Tuning a nanobody against an addiction module antidote protein

The target is an addiction module antidote protein from Pseudomonadota: MTVTTREFDAARYLKNEKMMAMYLETVLEEGTTAEFIQALNTVARAKGMSELAEKTGIGRESLYKTLSSEKPRFDTILKIISALGLSLSINAKDAVA

The starting nanobody, numbered sequentially rather than by an antibody scheme: QVQLQESGGGLVQPGGSLRLSCAASGFTIYGRLMSWVRQAPGEGREWVSYIHVRGGIIYYADSVKGRFTIARDNVKNTLYLLMDSLKSDDTAVYYCARTTFLPSGGLGYLVAAVWGQGTQVTVSS

Predicted complex (target, then binder):
């Protein structure tokens, strides 16, 4: 079975928070931690790192470092998610999966 | 263990309609990004539509927008593709897939992780 891929344009997901949430949630559910951080980086760069730095109070260089890290600080990730207009929630999973 | 089984394909005249079904087993489709992908003879695979249950997000390729409707029944754990106003260009094998995104810098990819066997749709004049 061949893995099938299709390029997508992250700019489509700049149009609303629902699409950003769907993108990030899908990667979080299906992928690795590294893939999720990379997806968050994609969304953050598309929205603008300068604006994100202003909203979070975190230096732009620090944001780039966090979003390229294998082991970023979780509190920083939460600040980034909040500044994007999103929130993180915890849901019980089905025992069968 | 994880399986997708498509059905509902067949031979139909231009302007006709079909409903494709995709029964999922080994996982629930709720909370997943599910898609329909088609492959016409001699061509690569094309993402036709996808749906994310939790967020209510639906996508259609420009080639099918307004004619195809993706839907699901969470009780039956089944994904559907309602196809109206069919054209000869819609002739293809249609696959159901569990899909995710693969991030890559400023670009990314849709990736089909689990595939069905496919169902043939033939639109002949």
């Amino acid at each position: 079975m061949t893995v099938t891929t299709r390029e997508f344009d992250a700019a489509r997901y700049l149009k609303n928070e629902k699409m950003m949430a769907m993108y990030l949630e899908t990667v979080l559910e299906e992928g690795t931690t590294a893939e999720f951080i990379q997806a968050l980086n994609t969304v953050a760069r598309a929205k603008g790192m300068s604006e994100l730095a202003e909203k979070t109070g975190i230096g732009r260089e620090s944001l780039y470092k966090t979003l390229s890290s294998e082991k970023p600080r979780f509190d920083t990730i939460l600040k980034i998610i909040s500044a994007l207009g999103l929130s993180l929630s915890i849901n019980a999973k089905d025992a069968v999966a | 263990q994880v399986q997708l089984q498509e059905s509902g394909g067949g031979l139909v005249q231009p302007g006709g309609s079909l409903r494709l079904s995709c029964a999922a087993s080994g996982f629930t489709i709720y909370g997943r990004l599910m898609s329909w992908v088609r492959q016409a003879p001699g061509e690569g695979r094309e993402w036709v539509s996808y749906i994310h249950v939790r967020g209510g997000i639906i996508y259609y390729a420009d080639s099918v927008k307004g004619r195809f409707t993706i839907a699901r029944d969470n009780v039956k754990n089944t994904l559907y593709l309602l196809m109206d106003s069919l054209k000869s260009d819609d002739t293809a094998v249609y696959y159901c897939a569990r899909t995710t995104f693969l991030p890559s810098g400023g670009l990314g990819y849709l990736v089909a992780a689990v595939w069905g066997q496919g169902t043939q749709v033939t639109v002949s004049s």

All structures, and all verdicts on whether binding rises, falls or holds, are computed rather than measured.

What does L107->N + L110->S do in the nanobody's CDR3? It is predicted to weaken binding, so the starting design remains the running best. Originally, L107 rests against target E7, and L110 shares a backbone hydrogen bond with target R6. Both substitutions trade a hydrophobic side chain for a polar one, but the variant cannot be placed reliably on the target, so its contacts are unknown.

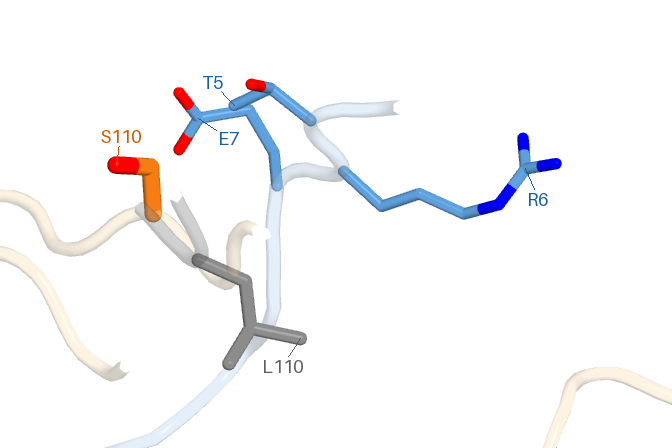
Binder L110->S near target T5, R6 and E7, with the old side chain gray, the new one orange and target residues blue. Each close-up shows one of several predicted models, with close polar atoms joined by dashes; a bond that most other predictions lack is treated as absent in the text.

How does G108->F + L110->Q fare? It ranks about the same and is not kept. Both CDR3 positions retain their backbone hydrogen bonds, to target F8 and R6 respectively. The new ring lies against target F8, A10, Y23 and T42, and the glutamine adds a hydrogen bond to R6. Losses elsewhere may offset these gains: binder W47 leaves target T5, and binder A112 loses its backbone bond to target T4.

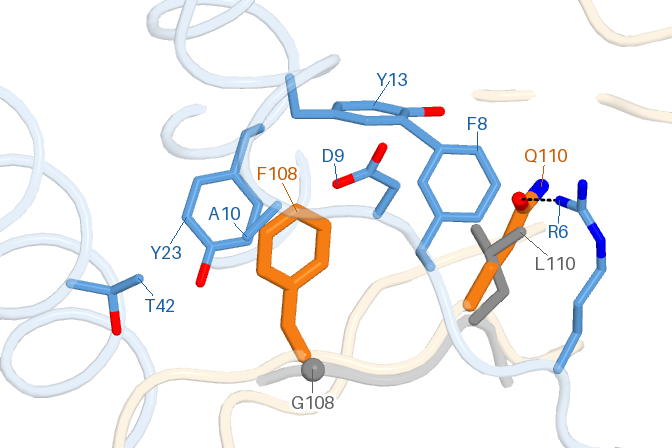
Binder G108->F + L110->Q with target R6, F8, A10, Y23 and T42.

What about T28->V + H52->P + R98->S, one substitution in each CDR? The variant ranks worse and is dropped. In the running best, T28 grazes target D94, H52 sits against target M22, and R98 forms a salt bridge with target E30. No dependable pose emerges for the variant. Losing the positive charge could matter, as could constraining CDR2 with proline, but the effects cannot be separated.

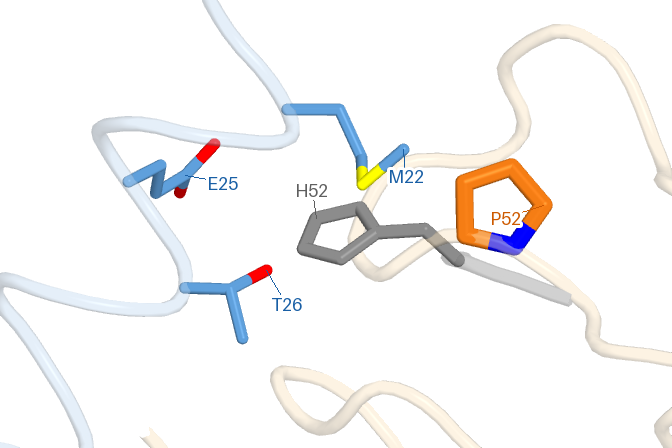
Binder H52->P, laid onto the earlier design's pose, beside target M22, E25 and T26.

What follows from Y109->V + L110->P? The pair is computed to be unfavorable and is set aside. Binder Y109 originally lies along target R6 and E7, while L110 pairs with the backbone of R6. Proline has no amide hydrogen to donate and could disrupt such pairing, although the modelled complex is too uncertain to show it.

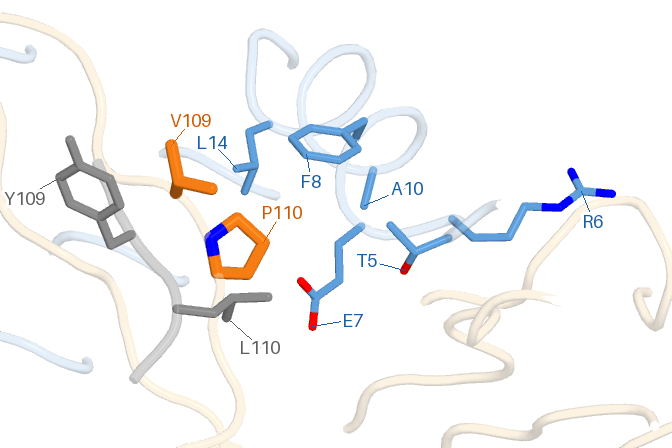
Binder Y109->V + L110->P near target T5, R6, E7 and F8.

How does CDR3 respond to F101->H + L102->F? Predicted binding weakens, and the running best stands. Binder F101 nestles among target F8, M22, Y23, T26 and V27, whereas L102 only brushes target E35. The more polar histidine may suit that largely hydrophobic patch poorly, but there is no trustworthy pose to check this against.

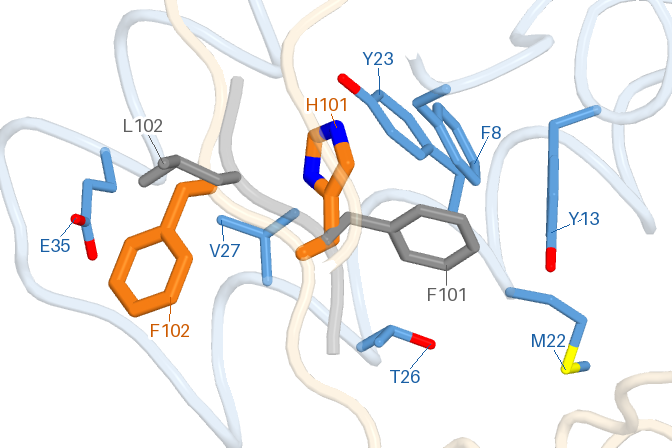
Binder F101->H + L102->F with target F8, M22, Y23, V27 and E35.

And F101->V + G108->Y? This variant ranks worse and is discarded, with its position on the target unresolved. Valine may be too small for the hydrophobic patch that F101 fills, while tyrosine adds a large ring where glycine pairs with the backbone of target F8. An earlier variant tolerated phenylalanine at 108, so bulk alone there is a doubtful explanation.

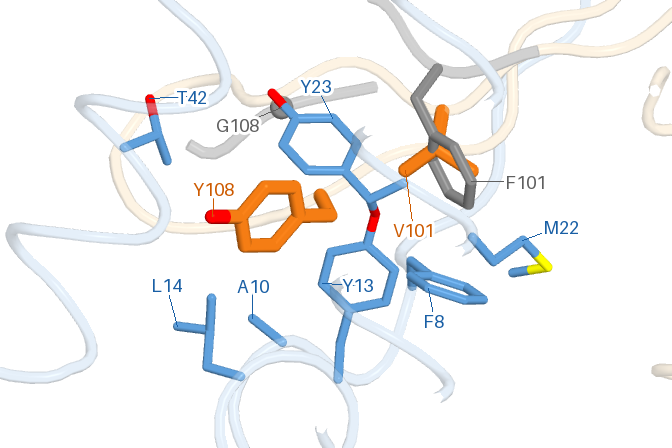
Binder F101->V + G108->Y among target F8, A10, M22, Y23 and T42.

What happens with R32->K + G108->S? The pair is predicted to strengthen binding, and the variant becomes the running best. In CDR1, the arginine's salt bridge to target E30 gives way to one from lysine to target E29. In CDR3, serine keeps the backbone bond to target F8, fits against F8 and Y23, and hydrogen-bonds to Y23, though binder L107 loses touch with target E7. A small side chain may fill space that glycine left empty, but either substitution could be responsible.

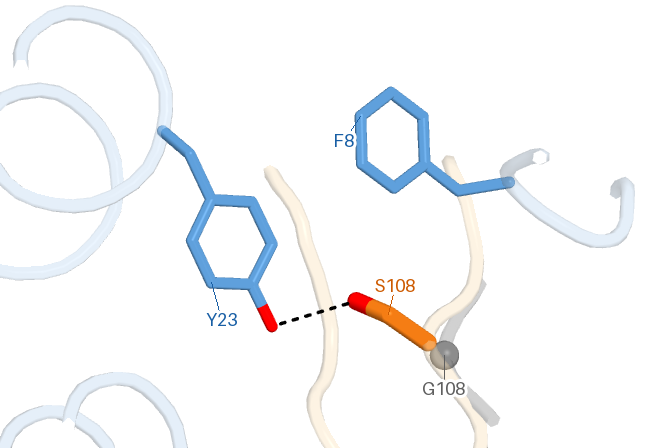
Binder G108->S beside target F8 and Y23.

Where does R54->K + S108->A land? It ranks about level, so R54 and S108 stay. Lysine preserves the CDR2 salt bridge with target E25. Alanine keeps the backbone bond to target F8 and the packing against F8 and Y23, but cannot make serine's hydrogen bond to Y23. That bond seems dispensable, although a new contact between binder P103 and target V27 may compensate.

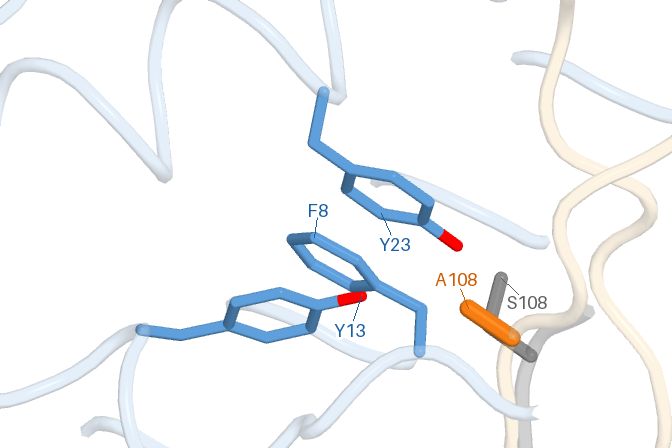
Binder S108->A with target F8, Y13 and Y23.

What is the effect of S108->R + V111->T? It is computed to be unfavorable, and neither substitution is kept. Binder S108 fits against target F8 and Y23, while V111 only skims target V3, T4 and T5. A long, charged arginine may be hard to accommodate in serine's place, though without a reliable pose this remains a guess.

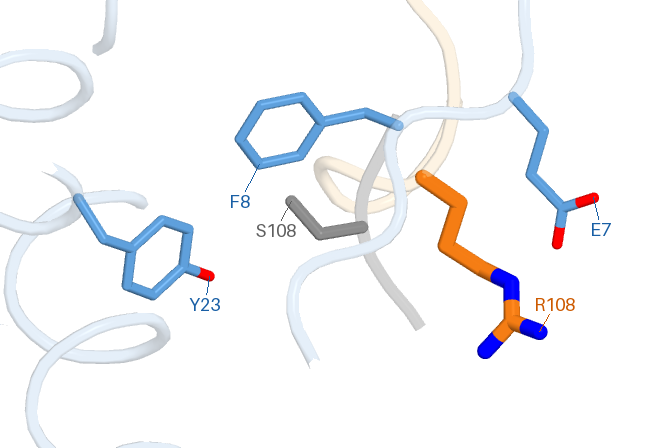
Binder S108->R near target E7, F8 and Y23.

How does T28->H + P103->H + L110->D compare? It ranks far worse and is dropped. In the running best, T28 touches target D94, P103 rests on target E35, Q38 and A39, and L110 pairs with the backbone of target R6. The variant finds no convincing placement. Burying a charge at 110 or reshaping CDR3 at 103 could be costly, but no single cause can be identified.

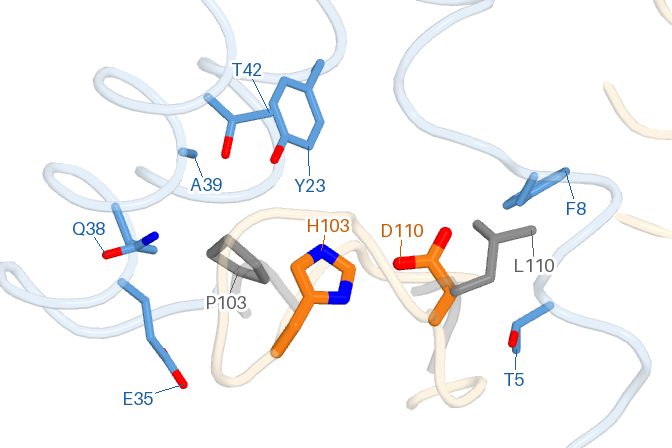
Binder P103->H + L110->D with target T5, F8, E35, Q38 and A39.

What comes of G55->Y + P103->V? Predicted binding strengthens, and both substitutions are carried forward. In CDR2, G55 had no steady contact, whereas tyrosine spreads over target K18, A21, M22 and E25, with a hydrogen bond to E25 and a backbone hydrogen bond to K18. Valine keeps proline's contacts with target Q38 and A39 but not E35, and binder F101 gains contact with target V27. Wider coverage of the target helix and a less constrained CDR3 are both plausible contributors.

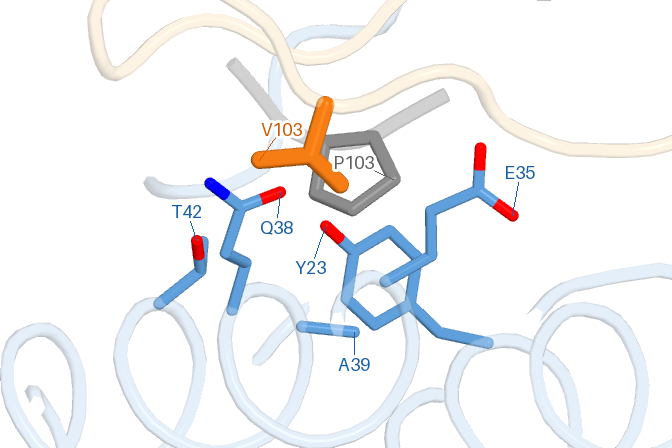
Binder P103->V beside target E35, Q38 and A39.

What does CDR1 make of T28->Y + L33->S? The variant ranks worse, leaving the running best unchanged. Tyrosine reaches target D94, A95 and A97 but gives up threonine's hydrogen bond to D94. Serine replaces leucine's packing against target T26 with a hydrogen bond. Binder G26, Y50 and Y59 also gain contacts, so the contacts do not readily explain the decline; perhaps leucine's nonpolar packing is worth more than these additions.

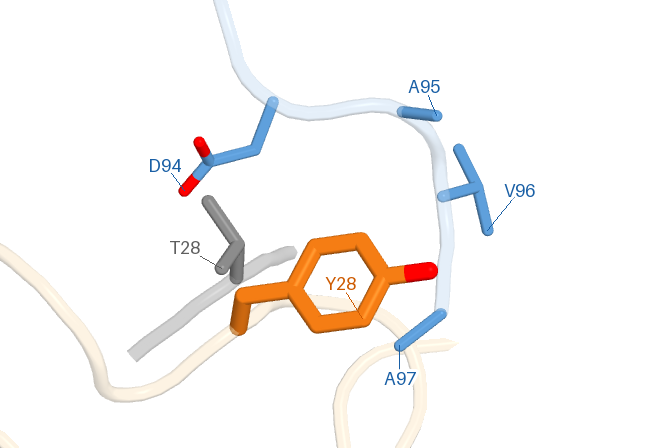
Binder T28->Y near target D94, A95, V96 and A97.

How does H52->Y + F101->I + L102->R turn out? It ranks far better and becomes the running best. Tyrosine retains histidine's contact with target M22 and adds a hydrogen bond to target E25. Isoleucine holds target F8, Y23, T26 and V27 while releasing M22. Arginine forms a salt bridge with target E35, which leucine scarcely reached. Elsewhere, binder Y50 gains contacts with target F8 and Y13, and binder F27 replaces T28 in packing against target D94. Binder K32 loses its salt bridge to target E29, and binder Y55 its backbone bond to target K18. The gain may reflect a better hydrophobic fit together with new partners for the glutamates.

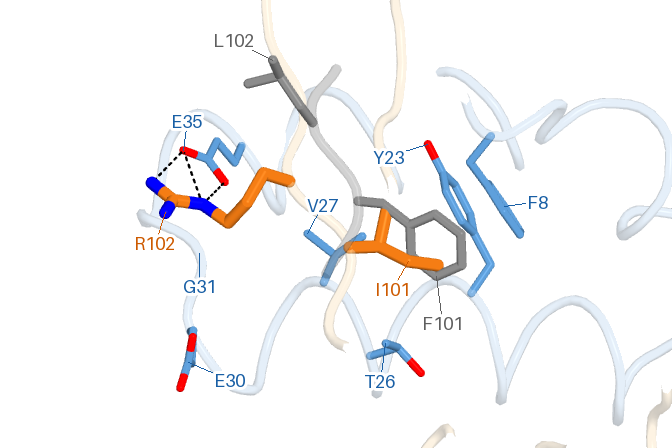
Binder F101->I + L102->R with target F8, Y23, T26, V27 and E35.

What changes with R54->K + T99->S? Predicted binding is essentially unchanged, and the variant is not adopted. Lysine again maintains the salt bridge to target E25, suggesting that either positive side chain serves. In CDR3, serine at 99 only grazes target T26 and E29, as threonine did, and binder V111 picks up a contact with target T5.

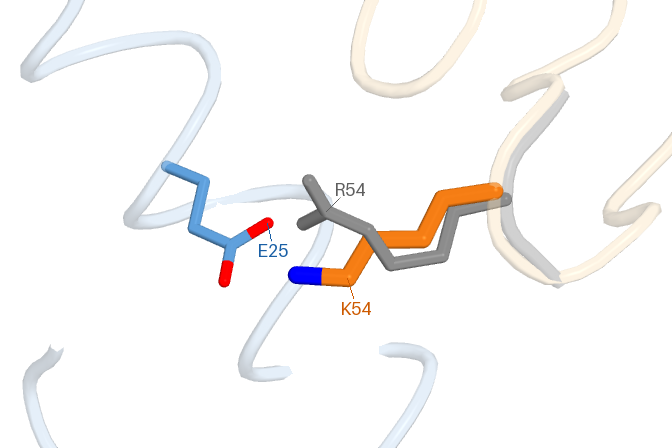
Binder R54->K beside target E25.

What about I101->F + V103->P + Y109->R? These substitutions are predicted to weaken binding greatly and are discarded. Phenylalanine keeps isoleucine's partners and adds target M22. Proline loses valine's contact with target V27 and its backbone hydrogen bond to target E35, and position 109 shifts from target R6 to T5. Binder Y50 and I57 also stop packing against target Y13. The lost backbone bond may contribute, as may repulsion between the new arginine and target R6.

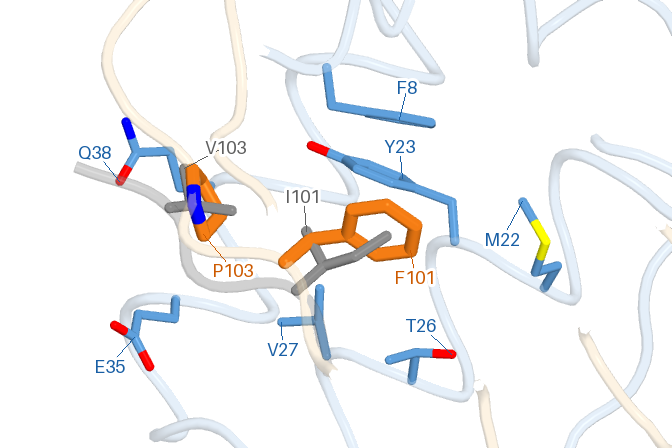
Binder I101->F + V103->P among target F8, M22, Y23, V27, E35 and Q38.

How does G31->S + T100->A rank? It comes out about even, and the running best is retained. In CDR1, serine just reaches target E25, where glycine had no steady partner. Alanine lies against target E29 and E30 as threonine did, so the hydroxyl at 100 appears unnecessary. Binder K32 regains its salt bridge to target E29 and binder I101 gains a backbone bond to target T26, while binder A112 loses its own to target T4.

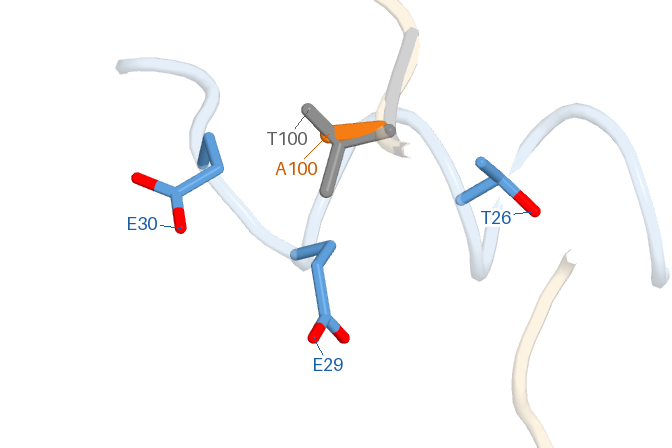
Binder T100->A near target T26, E29 and E30.

What results from I101->F + A113->V? The pair is computed to be unfavorable and is not kept. Phenylalanine touches the same target residues as isoleucine, and valine at 113, a position previously without steady contact, only brushes target E30. Binder Y50 loses its packing against target F8 and its hydrogen bond to target Y13, although binder Y55 gains contacts with target A21 and E25. The larger ring may unsettle its neighbors, but an effect of valine cannot be excluded.

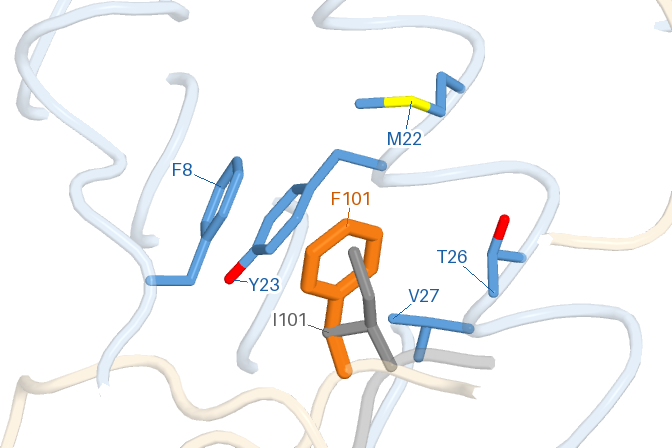
Binder I101->F with target F8, M22, Y23, T26 and V27.

And what does I101->F + L110->I do? It ranks far worse, so I101 and L110 stay. Phenylalanine gains target M22 but loses V27. Isoleucine at 110 keeps the backbone bond to target R6 and the contact with target F8, yet no longer packs against R6. Binder L33, W47 and Y50 lose contacts with target T26, T5 and F8 respectively, while binder K32 and R98 gain salt bridges. Those bridges apparently cannot make up for the disturbed packing.

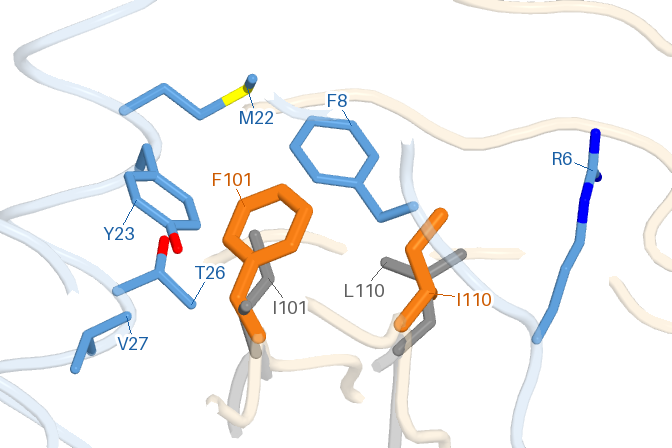
Binder I101->F + L110->I near target R6, F8, M22, Y23 and V27.

The best design overall carries R32->K + H52->Y + G55->Y + F101->I + L102->R + P103->V + G108->S. It ranks far better than the start, and its interface is predicted with moderate confidence.

Its sequence is: QVQLQESGGGLVQPGGSLRLSCAASGFTIYGKLMSWVRQAPGEGREWVSYIYVRYGIIYYADSVKGRFTIARDNVKNTLYLLMDSLKSDDTAVYYCARTTIRVSGGLSYLVAAVWGQGTQVTVSS

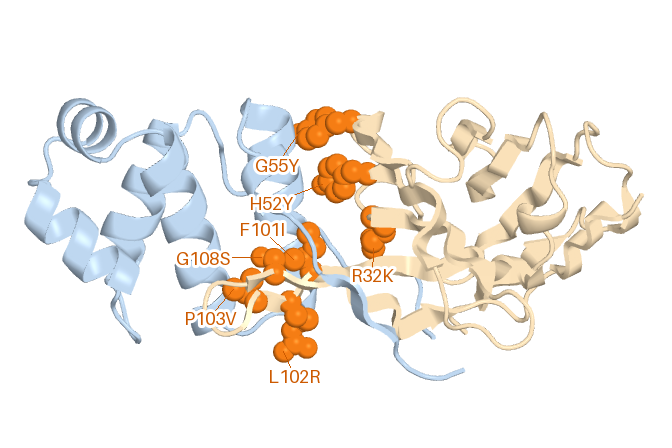
The whole final complex, with the target pale blue, the binder pale orange and side chains that differ from the start as orange spheres.

What, then, does this target want from a binder? The predictions favor a CDR3 that pairs with the target's N-terminal segment, backbone to backbone, through binder S108, L110 and A112, supported by framework R45, W47 and W115. Small serine or alanine suits 108, and leucine is the safest choice at 110, though phenylalanine and glutamine at these respective positions are tolerated together. At binder 101, the predictions favor isoleucine against target F8, Y23, T26 and V27: every variant restoring phenylalanine ranks worse, albeit always alongside other substitutions.

Around this core, the predictions favor positive or hydrogen-bonding partners for the target's acidic residues: lysine at binder 32 near E29 and D94, tyrosine at 52 and arginine or lysine at 54 for E25, and arginine at 102 for E35. Binder L33, Y55, I57 and V103 supply packing against the target's helices. The choices to avoid, going by the poorer variants, include proline at 52, proline, serine or aspartate at 110, histidine or valine at 101, arginine at 108 or 109, and serine at 33. Even isoleucine at 110 deserves caution. Because the substitutions come in groups, each of these preferences is an inference from combinations.